The target was UPF0325 protein HCH_00487 from Hahella chejuensis, with the sequence: MTDHLKHIGVADPQRIEKYTLRTEAENDILKIYYKKEKGDLFHRSLKVKFPRLQKQLLVDSGGAKRYENTSEIAPNLLHVLDELDKITSKETEQVDVKEKILKDLRHLERVVNNKIKEIERDLDKLSSR

The starting antibody Fv, with its heavy chain (HC) and light chain (LC) each numbered sequentially, was: VH: EVQLVQSGAEVKKPGASVKVSCKASGYTFTGYDMHWVRQAPGQGLEWIGGIDPKDGYTVYRRKFQGRVTMTADTSTSTVYMELSSLRSEDTAVYYCARYDSSRDSLVWGQGTLVTVSS VL: DVQVTQSPSSLSASVGDRVTITCRSSQSLDDYNAYGLLSWYLHKPGKAPQLLIYEVDNLESGVPDRFSGSGSGTDFTLTISSLQPEDFATYYCMQTFQLPLTFGQGTKVEIK

In silico complex, binder last:
């Protein structure tokens, strides 16, 4: 249930309170916050960088072949996020199941919309003469 | 924008107490710990203690234990530090500083000069 | 307690010089479950300390890119690639690995 978390260095997933994700250049930065311990004023955290996958897509199939670079979220980050969402959403599920469902839907919507935008850009390039 | 605005300078006699305030704005007050750090003339920075404004939990540096009290008023987004039994060596600039766990770093107030003299 | 030692205590340099300040902790600041527990501050008399670098090597918003940080374990470095007149100040590192929070003793940078 937490194999990907343990692989990136999380020894005790039960200690996780929350996480944040931000993108800097071609990296996704995951920061995992642990519950405060007695005698501690601040949360301990683990910071992990995930380089984005670089791909080249053929965008002009006419006379001269042309490629466009794209960057995608690393597959292992997606697995890690799935594990994190189950842990952190379970702790809040007893309080607000509706927010958990909406959070999951918004996450999926972002991934799908990003992929749709990539496909639309590719189609537009193929239809331009 | 994060702002920490501290009360004005104080002049006290030995044996008195001082209470310094730190009013926070531009962020969720209960989401971040508040620390106090001082700098005596010609000296480095010295941590005094900190408070979690969410539940009032405090931790004090051992040398100040028994002389310092930190409190938080969530209705005014203000943290207070009271230092009692003042001595001349307590003369310093006192800073409040918000701890940001996403950056493991401090955002500082402007400082409050406390002068202890006869 | 974690002790943090800065060097040098002071330095003089010319505008345009590369300046390096080091910070050494008495124990590793790399925890199995936590990283980036060191930050750098600029302090001028009469002003609040200003965050320059957080989590060892992250530049704070609004700070010029001539400032950079590096290091791990016990050894950390602040670098100013091309010193400017406004960089005259005292610089501090701070560890947040454990309480009490501790600071280096400071490095005073004077412009020739």
């Amino acid at each position: 249930m937490t194999d990907h978390l343990k692989h990136i260095g999380v020894a005790d997933p039960q200690r996780i309170e929350k996480y944040t994700l931000r993108t800097e250049a071609e990296n996704d930065i995951l920061k995992i916050y642990y519950k405060k311990e007695k005698g501690d004023l601040f949360h301990r955290s683990l910071k992990v960088k995930f380089p984005r996958l670089q791909k080249q897509l053929l965008v002009d199939s006419g006379g001269a072949k042309r490629y466009e670079n794209t960057s995608e979220i690393a597959p292992n980050l997606l697995h890690v996020l799935d594990e994190l969402d189950k842990i952190t959403s379970k702790e809040t599920e007893q309080v607000d199941v509706k927010e958990k469902i909406l959070k999951d839907l918004r996450h999926l919507e972002r991934v799908v919309n990003n992929k749709i935008k990539e496909i639309e850009r590719d189609l537009d390039k193929l239809s331009s003469r | 924008e994060v702002q920490l605005v501290q009360s004005g300078a104080e002049v006290k006699k030995p044996g008195a107490s001082v209470k310094v305030s730190c009013k926070a704005s531009g962020y969720t007050f209960t989401g971040y710990d508040m620390h106090w750090v001082r700098q005596a003339p010609g000296q480095g920075l010295e941590w005094i203690g900190g408070i979690d404004p969410k539940d009032g939990y405090t931790v004090y540096r051992r040398k100040f234990q028994g002389r310092v009290t930190m409190t938080a008023d969530t209705s005014t987004s203000t943290v207070y530090m009271e230092l009692s039994s003042l001595r001349s060596e307590d003369t310093a600039v006192y800073y409040c500083a918000r701890y940001d766990s996403s950056r493991d770093s401090l955002v500082w107030g402007q400082g409050t000069l406390v002068t202890v003299s006869s | 307690d974690v002790q943090v030692t800065q060097s040098p205590s002071s330095l003089s340099a010319s505008v345009g010089d590369r300046v390096t300040i080091t910070c050494r902790s008495s124990q590793s600041l790399d925890d199995y479950n936590a990283y980036g527990l060191l930050s750098w501050y600029l302090h001028k008399p009469g002003k609040a300390p200003q965050l320059l670098i957080y989590e060892v090597d992250n530049l704070e918003s609004g700070v010029p890119d001539r400032f950079s940080g590096s290091g791990s374990g016990t050894d950390f470095t602040l670098t100013i690639s091309s010193l400017q007149p406004e960089d005259f100040a005292t610089y501090y590192c701070m560890q947040t690995f454990q309480l009490p929070l501790t600071f280096g003793q400071g490095t005073k940078v004077e412009i020739k």

All structures were computed, and every judgement of binding came from assessing those models rather than from measurement.

The first variant changed HC Asp104 to Asn and LC Asn33 to Ser, and was predicted to bind about as well as the starting design, which remained the parent sequence. The replacements removed a negative charge from CDR-H3 and shortened a polar side chain in CDR-L1. Neither antibody could be placed reliably on the target, so no contacts could be compared.

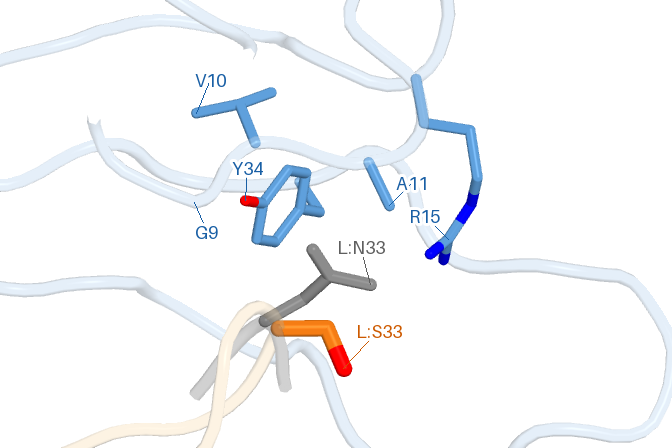
LC Asn33 to Ser, with the old side chain in gray, the new one in orange, and target Gly9, Val10, Ala11, Arg15 and Tyr34 in blue. In every panel, a dashed line is a polar contact in that particular model; the text counts only contacts that most of the models share.

Combining HC Ser102 to Tyr, LC Asn33 to Asp and LC Phe97 to Leu left the prediction essentially unchanged. CDR-H3 acquired an aromatic ring, CDR-L3 lost one and CDR-L1 took on an acid, but the binding orientation remained uncertain.

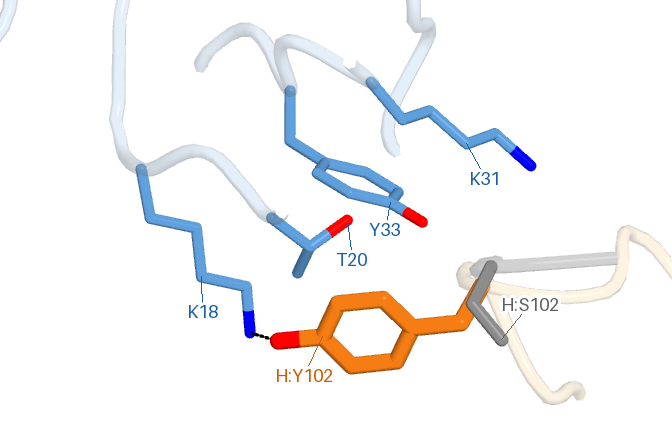
HC Ser102 to Tyr, shown with target Lys18, Thr20, Lys31 and Tyr33.

A related variant, with HC Ser102 to Tyr, LC Tyr32 to Gly and LC Asn33 to Asp, came out level with the parent sequence in the prediction. Glycine would be expected to make CDR-L1 more flexible, but this combination also gave no well-defined complex.

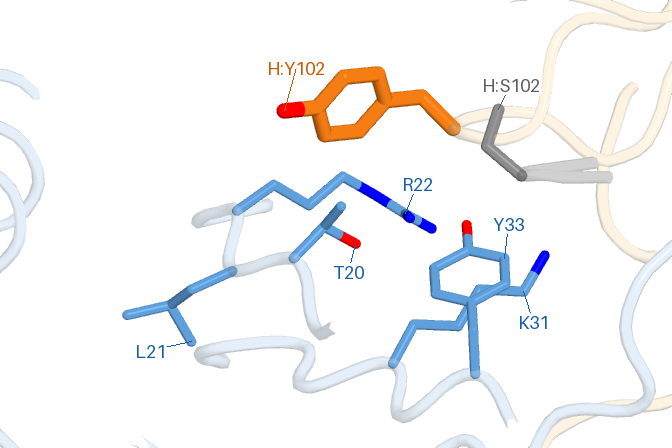
HC Ser102 to Tyr, shown with target Thr20, Leu21, Arg22, Lys31 and Tyr33.

The single replacement of HC Ser102 to Glu brought neither a predicted gain nor a loss. A longer, acidic side chain at this CDR-H3 position was not enough by itself to settle the antibody on the target.

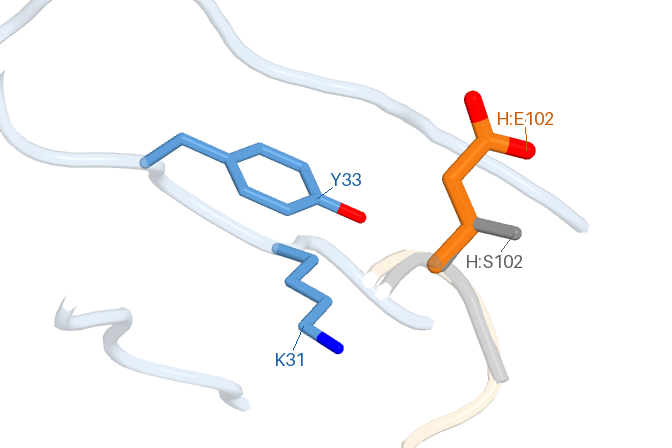
HC Ser102 to Glu with target Lys31 and Tyr33, the old binder superimposed on the new pose.

Changing LC Ala34 to Leu, LC Glu55 to Phe and LC Phe97 to Glu produced a predicted loss, and the parent sequence was retained. Each light-chain CDR had been altered, and without a dependable model of either complex the loss could not be traced to a particular replacement.

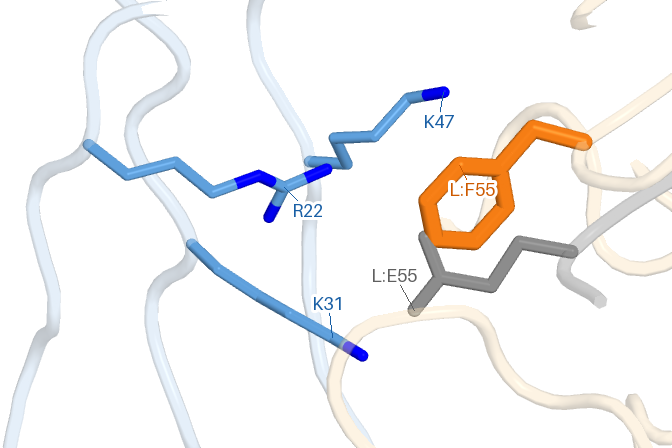
LC Glu55 to Phe, shown with target Arg22, Lys31 and Lys47.

The variant pairing HC Ser101 to Glu with HC Ser102 to Glu came out ahead in the prediction and became the parent sequence. CDR-H3, previously of uncertain position, now lay against the target's strands. HC Glu101 formed a salt bridge with target Lys18 and rested against Tyr33 and His43. HC Glu102 formed a salt bridge with target Arg22 and hydrogen bonds with Thr20 and Tyr33, and each glutamate also hydrogen-bonded through its backbone to target Lys31. Charge complementarity with this basic surface was the likely explanation. Because HC Glu102 alone had made no difference, HC Glu101 appeared necessary for the gain, although whether it would have sufficed was not tested.

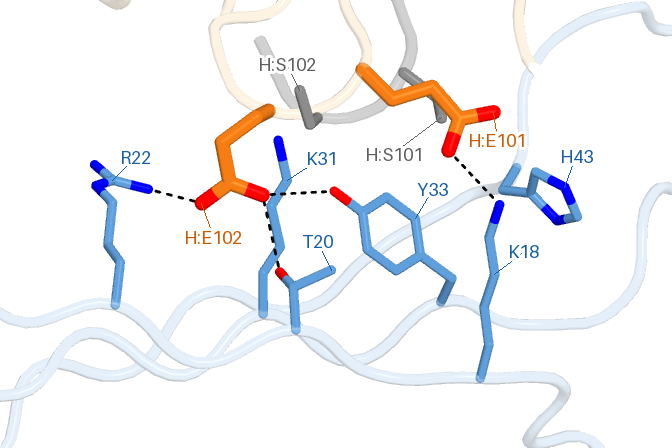
HC Ser101 to Glu and HC Ser102 to Glu, shown with target Lys18, Thr20, Arg22, Lys31, Tyr33 and His43.

With LC Tyr32 to Asp, the antibody was predicted to bind worse. The CDR-L1 tyrosine had only grazed target Arg44 and Ser45, and the aspartate made no lasting contact. New interactions appeared elsewhere, including a salt bridge from HC Lys54 to target Glu17, so the contacts did not readily explain the loss.

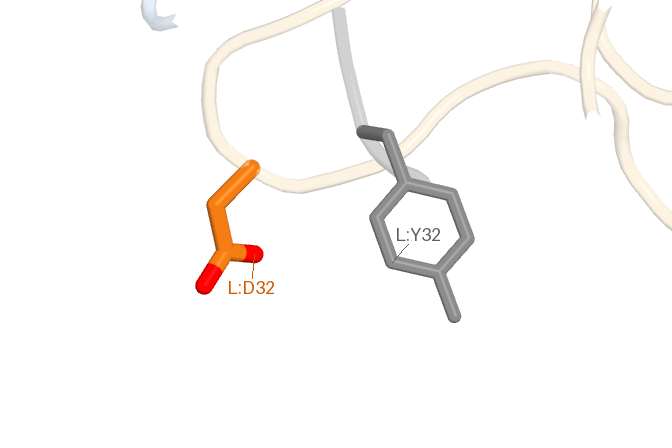
LC Tyr32 to Asp, with the old binder superimposed on the new pose and no target residue near enough to be drawn.

HC Glu102 to Leu together with LC Phe97 to Asp made little difference to predicted binding and was not carried forward. The leucine gave up the salt bridge to target Arg22 and the hydrogen bonds to Thr20, Lys31 and Tyr33, instead meeting target Val95 and bonding to Arg22 through its backbone. In CDR-L3, the aspartate formed a salt bridge with target Arg44, which the phenylalanine had only brushed. The new charge pair may have offset the lost one.

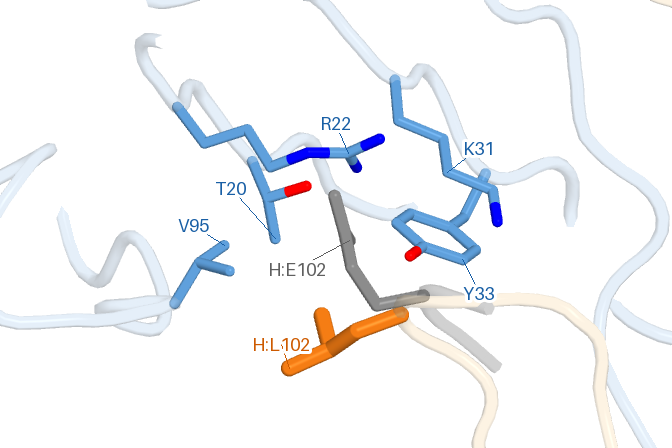
HC Glu102 to Leu, shown with target Thr20, Arg22, Lys31, Tyr33 and Val95.

A variant carrying HC Glu101 to Pro, LC Asn33 to Asp and LC Thr96 to Gly came out behind in the prediction, and the complex no longer had a reliable geometry. The original light-chain residues had touched the target only lightly, whereas HC Glu101 had paired with target Lys18. Proline lacks that charge and restricts the backbone, making it the most plausible cause, though its effect was not isolated.

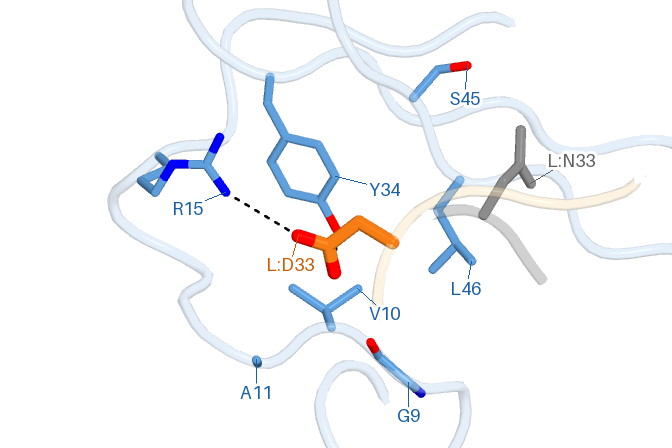
LC Asn33 to Asp with target residues including Arg15, Tyr34, Ser45 and Leu46, the old binder superimposed on the new pose.

Changing HC Asp33 to Ser, LC Ala34 to Gly and LC Tyr35 to Asn gave a predicted gain, and all three entered the parent sequence. In CDR-H1, the serine kept the aspartate's contact with target Leu41 and added a hydrogen bond to its backbone, while HC His35 also closed onto that leucine. LC position 34 had no persistent contact before or after. LC Tyr35 had lain against target Lys47 and Lys49, whereas the asparagine only just reached Lys47. A small neutral residue may have suited the hydrophobic Leu41 better than an acid, but the gain could be credited only to the set.

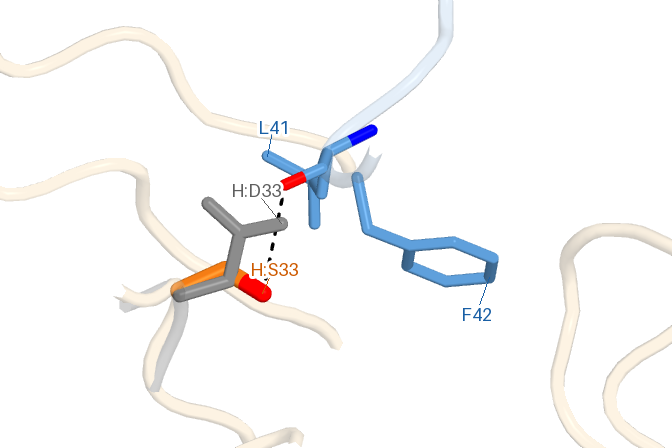
HC Asp33 to Ser with target Leu41 and Phe42, the old binder superimposed on the new pose.

The LC Asn58 to Ser variant was predicted to bind slightly better and was adopted as the parent sequence. The CDR-L2 asparagine had made marginal contact with target Lys47, and the shorter serine made none consistently. The contacts offered no clear reason for this small advantage.

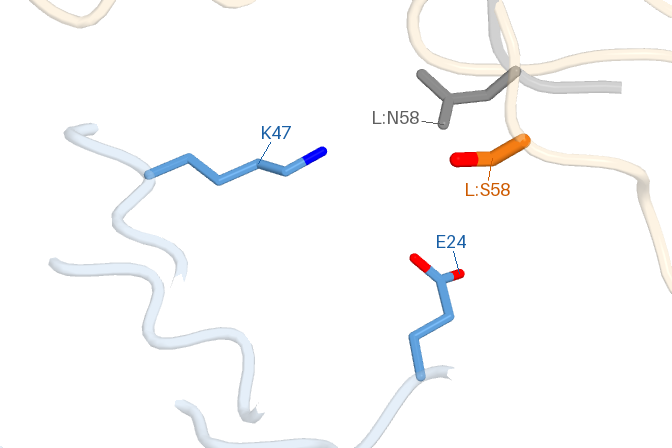
LC Asn58 to Ser, shown with target Glu24 and Lys47.

LC Leu101 to Tyr led to a large predicted loss. Both side chains met target Phe42 from CDR-L3, but with tyrosine present, HC His35 lost contact with target Leu41 and Phe42, and HC Ser33 lost its hydrogen bond to the Leu41 backbone. The bulkier ring probably displaced this target loop from the heavy chain, a cost that new CDR-L1 contacts with target Lys47 and Val48 did not repay.

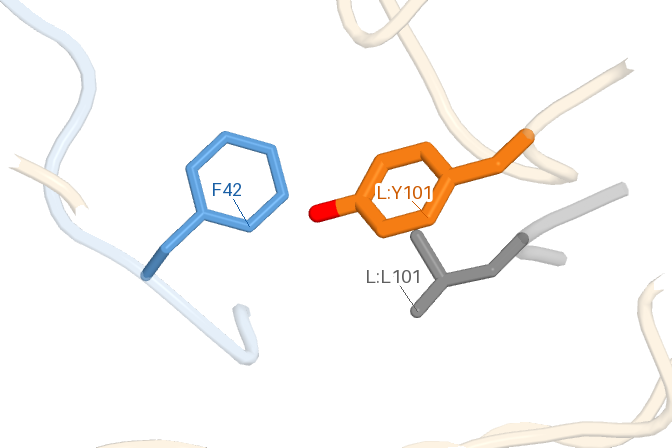
LC Leu101 to Tyr, shown with target Phe42.

At the same position, LC Leu101 to Ile came out about even in the prediction, and leucine was kept. The isoleucine did not hold the contact with target Phe42, and HC Glu101 lost its interactions with target Tyr33. However, hydrogen bonds appeared from LC Asp31 to the backbone of target Lys47 and from the LC Thr96 backbone to target Arg44. The site seemed to tolerate altered branching better than added bulk.

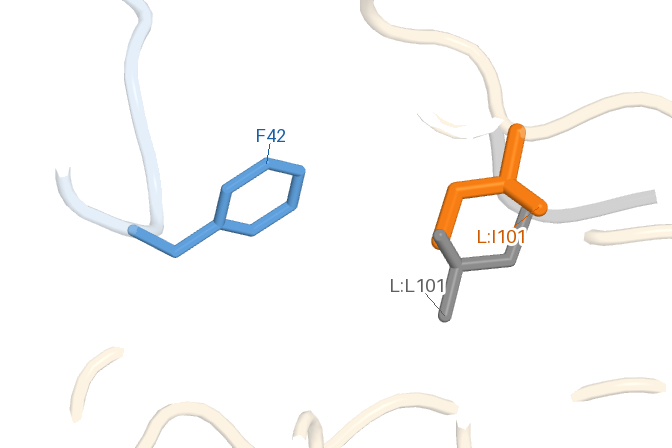
LC Leu101 to Ile, shown with target Phe42.

A CDR-L3 variant combining LC Thr96 to Ile, LC Phe97 to Leu and LC Leu101 to Ile was predicted to bind far worse. Both isoleucines pressed against target Phe42, which the threonine had scarcely reached, and the LC Leu97 backbone hydrogen-bonded to target Arg44. Meanwhile, HC Ser33 lost its packing against target Leu41, HC Tyr57 its packing against target Gly39, and HC Glu101 its backbone bond to target Tyr33. Closer light-chain contact apparently came at the heavy chain's expense.

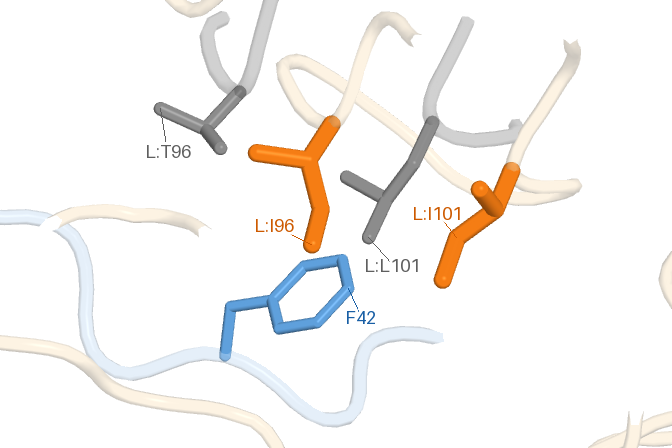
LC Thr96 to Ile and LC Leu101 to Ile, shown with target Phe42.

Taken alone, LC Thr96 to Ile resulted in a predicted loss. The larger, nonpolar side chain made fuller contact with target Phe42, but HC His35 and HC Glu101 lost theirs, and HC Tyr57 shifted its packing from target Gly39 to Leu41. This suggested that the isoleucine disturbed the seating of a loop that was already well accommodated.

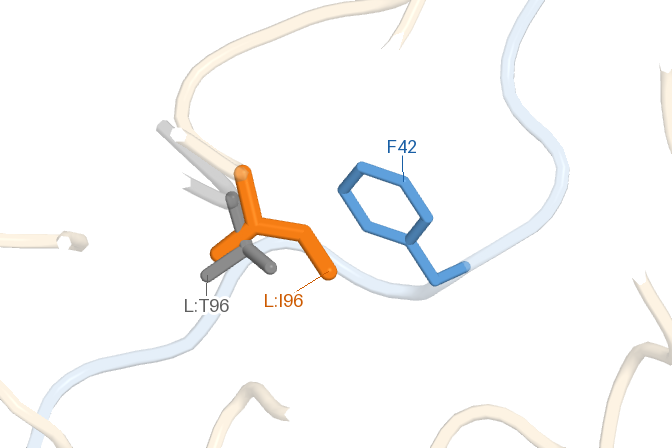
LC Thr96 to Ile, shown with target Phe42.

The combination of HC Tyr99 to Ile, HC Glu102 to Phe and LC Asn35 to Asp came out slightly behind in the prediction. HC Ile99 preserved the tyrosine's contact with target Phe42. HC Phe102 lay against target Arg22, Ile29 and Lys31 but could not form the glutamate's salt bridge, and HC Arg103 now approached the similarly charged Arg22. LC Asn35, which in this parent sequence rested on target Lys47 and bonded to its backbone, gave way to an aspartate that hardly reached it. New packing may have partly compensated for poorer polar interactions, but the separate effects were unresolved.

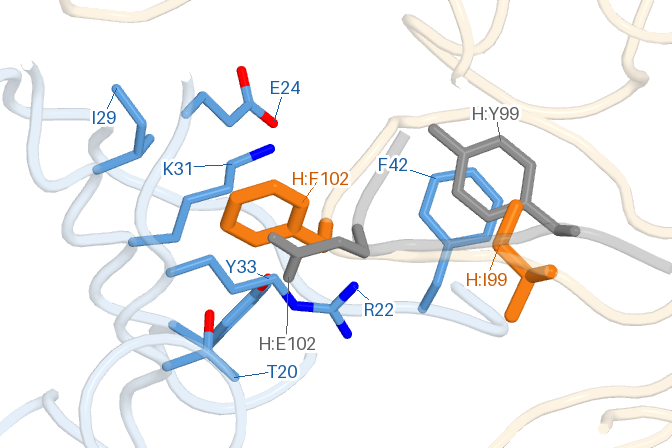
HC Glu102 to Phe and HC Tyr99 to Ile, shown with target residues including Arg22, Ile29, Lys31, Tyr33 and Phe42.

HC Ser33 to Phe left predicted binding much as it was and was not adopted. The ring spread across target Lys36 and Asp40 to His43, and HC His35 took over the hydrogen bond to the target Leu41 backbone. Against this, HC Asp52 lost its salt bridge to target Lys36, HC Tyr57 its hydrogen bond to target Gly39, and HC His35 its contact with target Phe42. The broader packing seemed only to balance what it displaced.

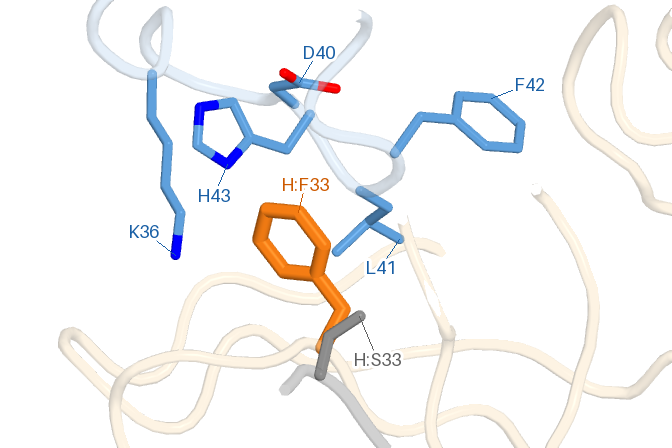
HC Ser33 to Phe, shown with target Lys36, Asp40, Leu41, Phe42 and His43.

Pairing LC Thr96 to Ile with LC Leu101 to Ile gave a variant predicted to bind worse than the parent sequence. Both side chains contacted target Phe42, while HC Glu101 lost its packing there and HC Ser33 its packing against target Leu41. The outcome resembled that of LC Ile96 alone, implying that LC Phe97 to Leu had deepened the loss when it accompanied this pair.

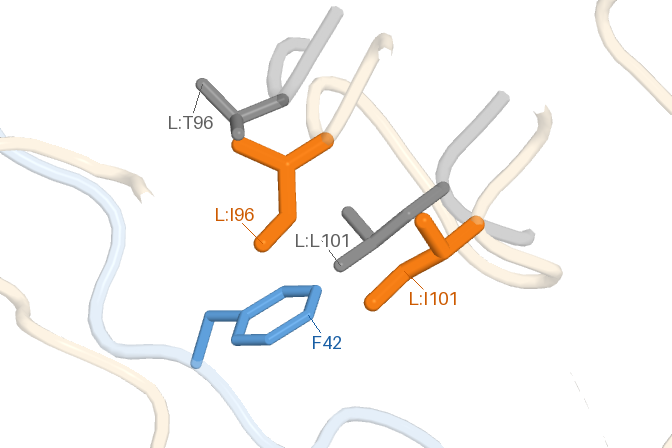
LC Thr96 to Ile and LC Leu101 to Ile, drawn beside target Phe42.

The best design overall was the variant that introduced LC Ser58, which also differed from the start by HC Ser33, HC Glu101, HC Glu102, LC Gly34 and LC Asn35. It was predicted to bind far better than the starting design, although its interface was modelled with only moderate confidence.

Its sequence was: VH: EVQLVQSGAEVKKPGASVKVSCKASGYTFTGYSMHWVRQAPGQGLEWIGGIDPKDGYTVYRRKFQGRVTMTADTSTSTVYMELSSLRSEDTAVYYCARYDEERDSLVWGQGTLVTVSS VL: DVQVTQSPSSLSASVGDRVTITCRSSQSLDDYNGNGLLSWYLHKPGKAPQLLIYEVDSLESGVPDRFSGSGSGTDFTLTISSLQPEDFATYYCMQTFQLPLTFGQGTKVEIK

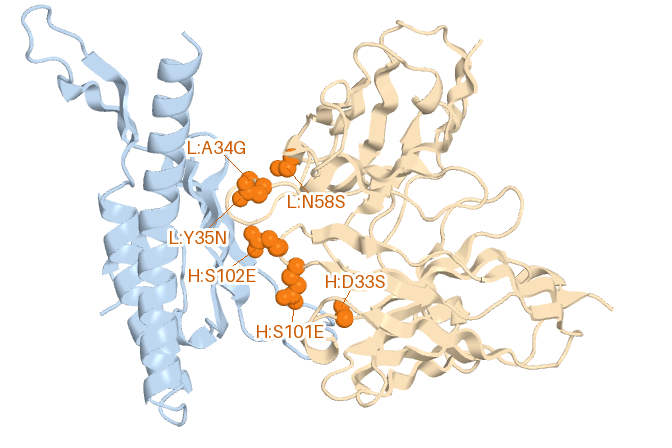
The whole final complex, with the target in pale blue, the binder in pale orange and the side chains that differ from the start as orange spheres.

Taken together, the predictions favored an acidic CDR-H3 facing the target's basic strands, with HC Glu101 paired to target Lys18, HC Glu102 to Arg22 and HC Asp104 to Lys31. The evidence was strongest for HC Glu101, whereas hydrophobic residues at HC position 102 cost little or nothing in the combinations tried. HC Asp52 extended the charge pairing to target Lys36, and LC Glu55 to target Lys31 and Lys47, though neither was tested alone.

The models also favored a close, uncrowded fit around the target loop bearing Gly39, Leu41 and Phe42. This was supplied by aromatic and aliphatic side chains at HC His35, Tyr57, Val59 and Tyr99 and at LC Leu99 and Leu101, together with a neutral residue at HC position 33, where serine and phenylalanine fared alike. The replacements to avoid, as predicted, were tyrosine at LC position 101, isoleucine at LC position 96, aspartate at LC position 32 and, less certainly, proline at HC position 101. Near target Phe42 in particular, larger light-chain side chains were disfavored, apparently because they disrupted contacts that the heavy chain already made.